Biochemist: The target is the tRNA methyltransferase MnmD from Bacteroidota: MAHSDQQKIVLTADGSHSIADSRTGETYHSVHGAITESLHVFLRHGFQAINKKEIFLLEVGFGTGLNALLTLQEAARTGQKVHYVALEPFPLSMETVRLLNYPALLPGDPSAWFIKLHEAPWETEVSIVPDFYLIKHKTRLEHFETNHRFDLVYFDAFSPVVQPLLWQKPIFDRLHSLMASSSILVTYAAKGQVRRNMQEAGFRTERLPGAPGKREMLRARKI

The starting design is a 63-residue minibinder: MLEKYLKELKRIDRNFKIILSKGPKEIPSEKSRKEFIEFFEERKNIYIKSATKKYLKELKEAQ

Where does it sit?

Structural biologist: Its two helices cover the target's helical residues Thr36, Leu39, Arg44 and Arg77, the stretch from Ala104 to Gly108, and loops around Asp14 and Pro212. All structures and binding effects here are predictions, not experimental findings.

Biochemist: What does lysine in place of binder Arg11 do?

Structural biologist: The arginine hydrogen-bonds to the backbone of target Ala104 and touches Leu105. With lysine, computed binding goes up sharply, and the change is kept. Lysine retains that hydrogen bond, while binder Asn15 gains one to target Leu105. The smaller charged tip may let the helix settle differently.

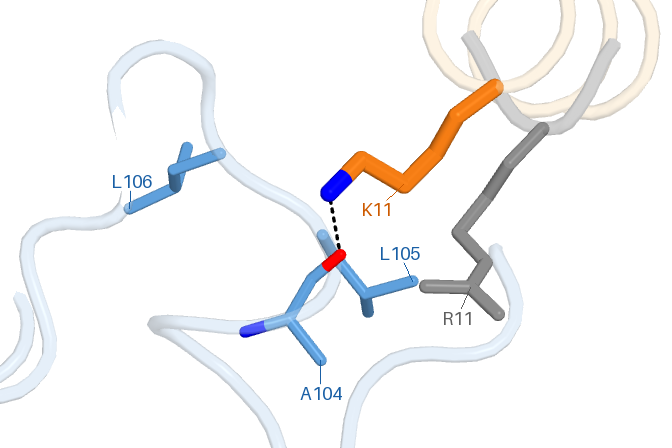
Lysine in place of Arg11 near target Ala104, Leu105 and Leu106, with the old side chain gray, the new orange and target residues blue. Each close-up shows one of several predicted models, with close polar atoms joined by dashes; the text goes by what most predictions agree on, which may be fewer bonds.

Biochemist: And aspartate in place of binder Phe39?

Structural biologist: The ring rests against target Leu39 and Arg44. The variant scores far below the best design so far and is dropped. It has no reliable placement; losing nonpolar contact may be costly in this setting.

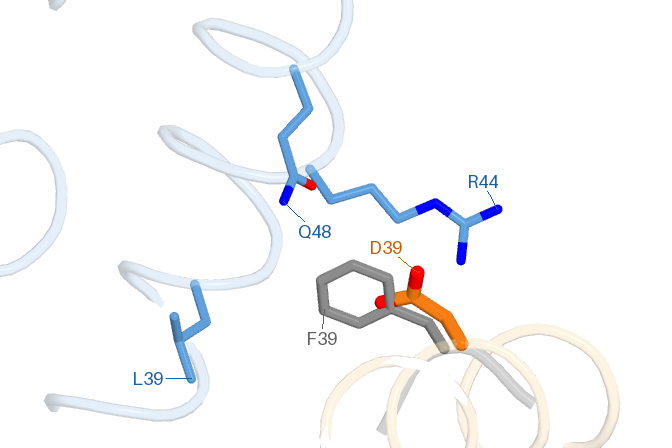
Aspartate in place of Phe39, near target Leu39, Arg44 and Gln48.

Biochemist: What about threonine in place of binder Glu8?

Structural biologist: The glutamate lies against target Pro107 and hydrogen-bonds to the Gly108 backbone. This change is computed to be strongly unfavorable. Threonine makes no lasting contact, probably because it is too short.

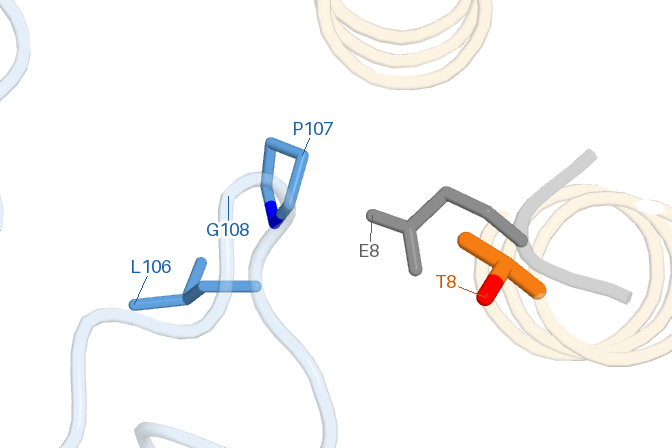
Threonine in place of Glu8, near target Pro107 and Gly108.

Biochemist: Alanine in place of binder Tyr47?

Structural biologist: The tyrosine sits on target Pro107. Removing its ring is predicted to be very harmful. No dependable bound arrangement emerges, which suggests a methyl group cannot cover this nonpolar patch.

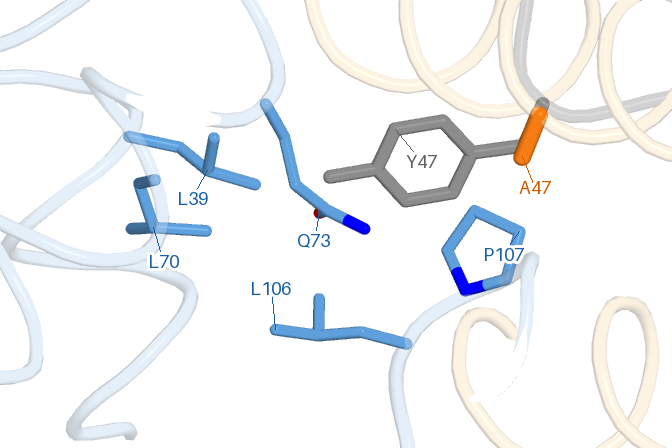
Alanine in place of Tyr47, laid onto the earlier pose near target Leu106 and Pro107.

Biochemist: How does valine in place of binder Phe40 fare?

Structural biologist: Phe40 contacts target Thr36 and Leu39. The variant is a much poorer predicted binder, with an uncertain position. Valine is also hydrophobic, so size and shape probably matter here.

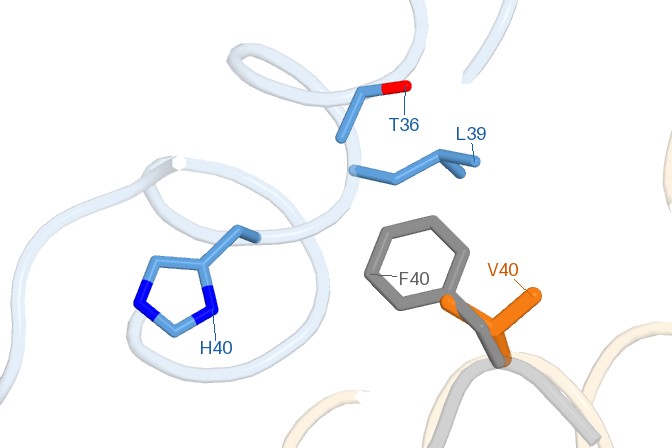
Valine in place of Phe40, near target Thr36, Leu39 and His40.

Biochemist: And glutamine in place of binder Ile19?

Structural biologist: The isoleucine only grazes target Asp14 and Thr36. Computed binding goes down steeply, and the binder cannot be placed with confidence. Such light contacts don't explain the loss.

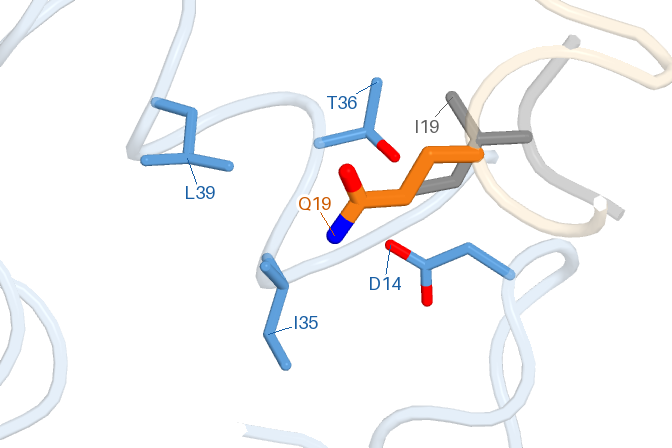
Glutamine in place of Ile19, near target Asp14 and Thr36.

Biochemist: The next step puts phenylalanine in place of binder Arg43 and glutamate in place of Ser50. What happens?

Structural biologist: Arg43 hydrogen-bonds to target Gln48 and forms a salt bridge with Glu74, but lies near the like-charged Arg77. Binder Ser50 has no steady partner. The pair scores above the best design so far, and both carry forward. Phe43 meets target Leu39, and Glu50 meets target Arg77. Added nonpolar contact and relief of repulsion are plausible reasons, though neither change is tested alone.

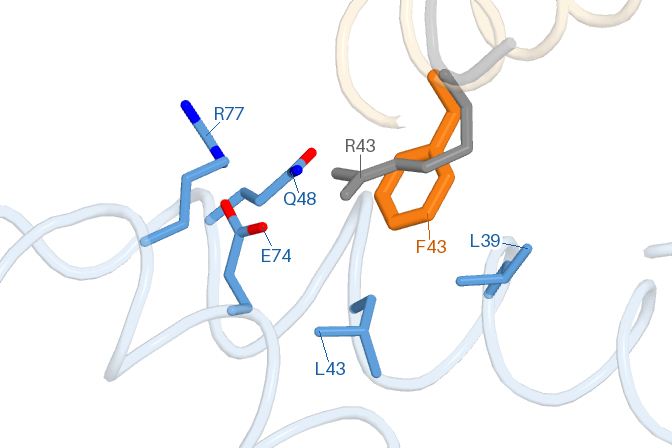
Phenylalanine in place of Arg43, near target Leu39, Gln48, Glu74 and Arg77.

Biochemist: What of valine in place of binder Ile19, with arginine in place of Lys22?

Structural biologist: Ile19 brushes target Asp14 and Thr36, while Lys22 leans on target Ala13. Together the changes are computed to be highly unfavorable. Both are conservative, and without a trustworthy pose the cause stays unclear.

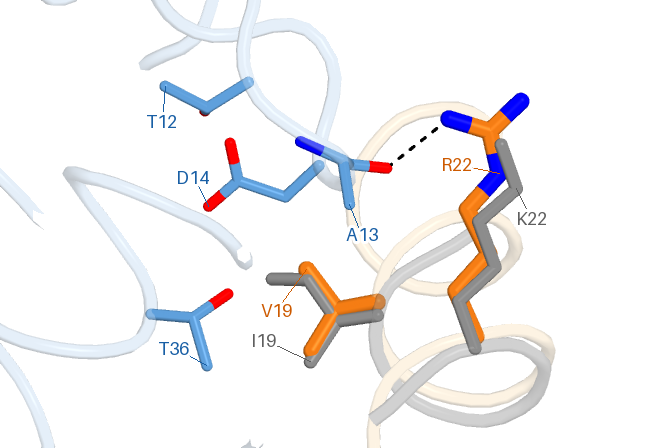
Valine in place of Ile19 and arginine in place of Lys22, near target Ala13, Asp14 and Thr36.

Biochemist: Valine in place of binder Lys11?

Structural biologist: The lysine now hydrogen-bonds to the backbone of target Ala104 and Leu106. Valine scores far below it. The new side chain touches target Leu105 but cannot donate hydrogen bonds, which likely accounts for the drop.

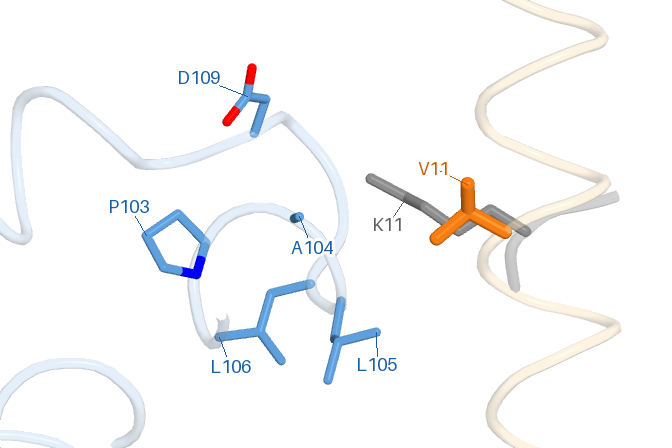
Valine in place of Lys11, near target Ala104, Leu105 and Leu106.

Biochemist: And tyrosine in place of binder Lys11, plus asparagine in place of Glu26?

Structural biologist: Lys11 makes those same bonds. Glu26 lies against target His32 and Pro212, and its backbone bonds to that of Gly213. This step is predicted to be very harmful, leaving no convincing placement. Either change could disturb its end of the interface.

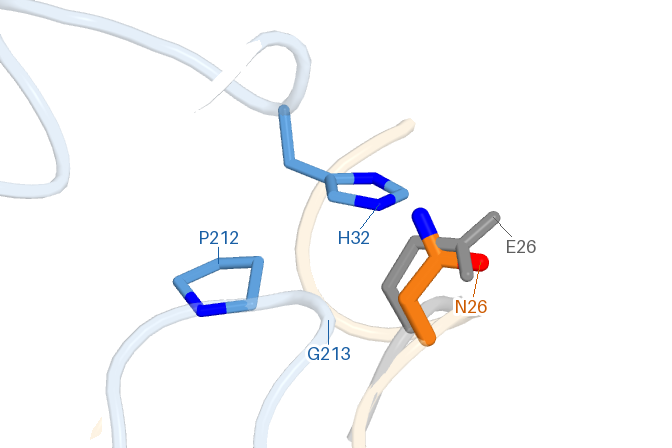
Asparagine in place of Glu26, laid onto the earlier pose near target His32, Pro212 and Gly213.

Biochemist: What does aspartate in place of binder Phe39 do on the best design so far?

Structural biologist: Here the ring contacts target His40 and Arg44. Computed binding goes up, and the change is kept. Asp39 lies against target Arg44 and forms a salt bridge with it. Only binder positions 43 and 50 differ from the earlier attempt. Perhaps Phe43 now covers target Leu39, freeing position 39 to pair with a charge.

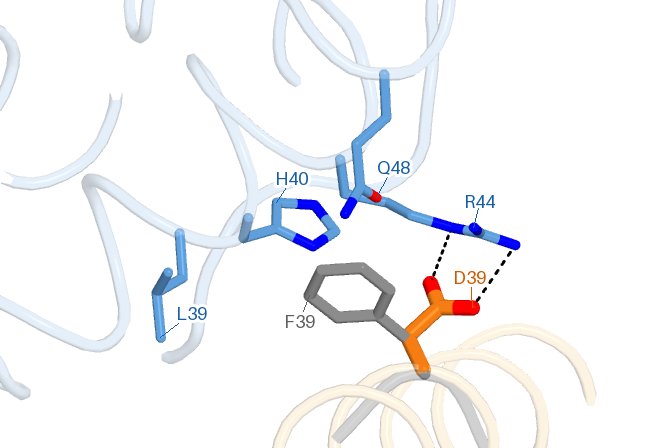
Aspartate in place of Phe39, near target Leu39, His40 and Arg44.

Biochemist: Alanine in place of binder Glu35?

Structural biologist: The glutamate just skims target Pro209. The change is predicted to be harmless but brings no gain, so Glu35 stays. Alanine has no persistent contact, suggesting this position contributes little.

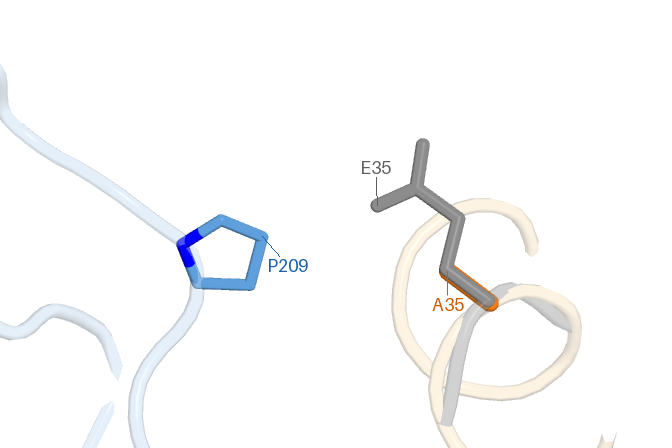
Alanine in place of Glu35, near target Pro209.

Biochemist: How about glutamine in place of binder Phe43, with alanine in place of Tyr47?

Structural biologist: Phe43 now nestles among target Leu39, Leu43, Arg44 and Gln48, and Tyr47 covers target Leu106 and Pro107. The variant is a far poorer predicted binder, with no settled pose. Lost aromatic packing is the likely reason, but the alanine alone is damaging in an earlier step, so glutamine's share is unknown.

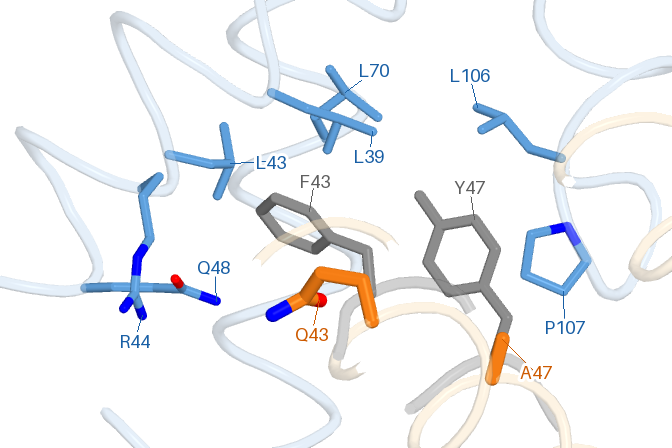
Glutamine in place of Phe43 and alanine in place of Tyr47, laid onto the earlier pose near target Leu39, Leu43, Leu106 and Pro107.

Biochemist: And phenylalanine in place of binder Asp39, with lysine in place of Glu61?

Structural biologist: Asp39 pairs with target Arg44, while Glu61 has no regular target contact. The combination is computed to be unfavorable. Phe39 touches target Arg44 and His45, and Lys61 finds no stable partner. The lost salt bridge is the likelier cause, consistent with the preceding comparison at position 39.

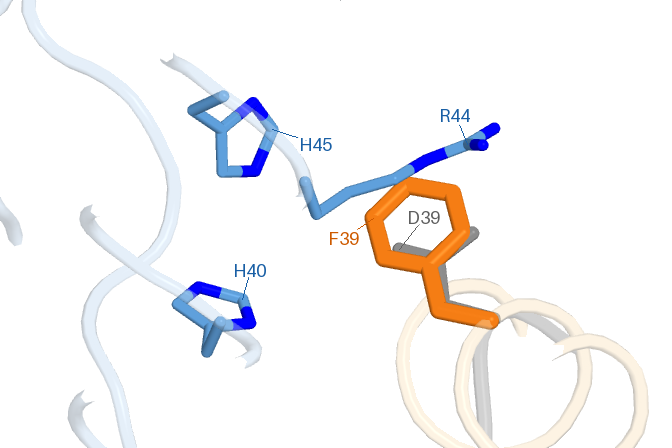
Phenylalanine in place of Asp39, near target His40, Arg44 and His45.

Biochemist: Phenylalanine in place of binder Ile19, with methionine in place of Gly23?

Structural biologist: Ile19 lightly contacts target Asp14 and Thr36, as Gly23 does target Pro212. This variant scores far below the best design so far, and its placement is unreliable. Crowding is possible, but bulk cannot explain every loss involving position 19, since one involves the smaller valine.

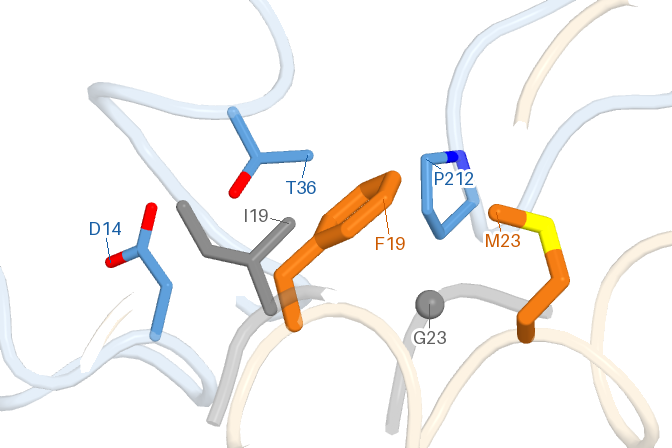
Phenylalanine in place of Ile19 and methionine in place of Gly23, near target Asp14, Thr36 and Pro212.

Biochemist: Which design is best overall?

Structural biologist: The one carrying Lys11, Asp39, Phe43 and Glu50. It is a far better predicted binder than the start, with a confidently modelled interface: MLEKYLKELKKIDRNFKIILSKGPKEIPSEKSRKEFIEDFEEFKNIYIKEATKKYLKELKEAQ

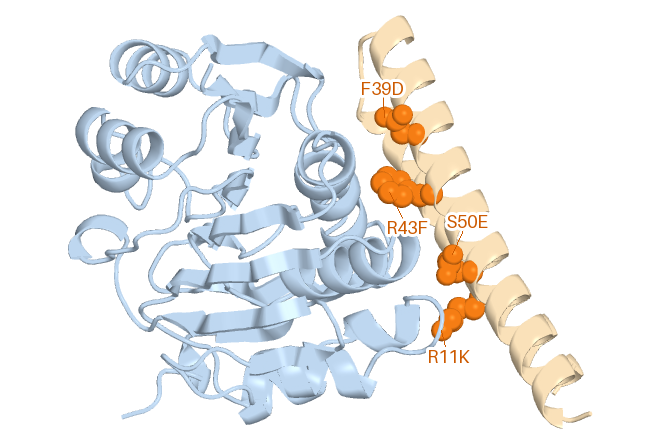
The whole final complex, with the target pale blue, the binder pale orange and side chains that differ from the start as orange spheres.

Biochemist: So what does this target want from a binder?

Structural biologist: The predictions favor aromatic rings at binder positions 40, 43 and 47, covering the target surface around Leu39 and Pro107. They favor long polar side chains, Glu8 and Lys11, reaching the target backbone from Ala104 to Gly108. Acidic residues appear to suit the target's arginines, with Glu50 beside Arg77 and Asp39 and Glu42 pairing with Arg44, though Asp39 is favored only in the design with Phe43 and Glu50.

Binder position 35 tolerates alanine. Ile19 is best retained, as are Lys22, Gly23 and Glu26, although those three are changed only in pairs. Above all, the predictions argue against short side chains at binder positions 8, 11, 40 and 47.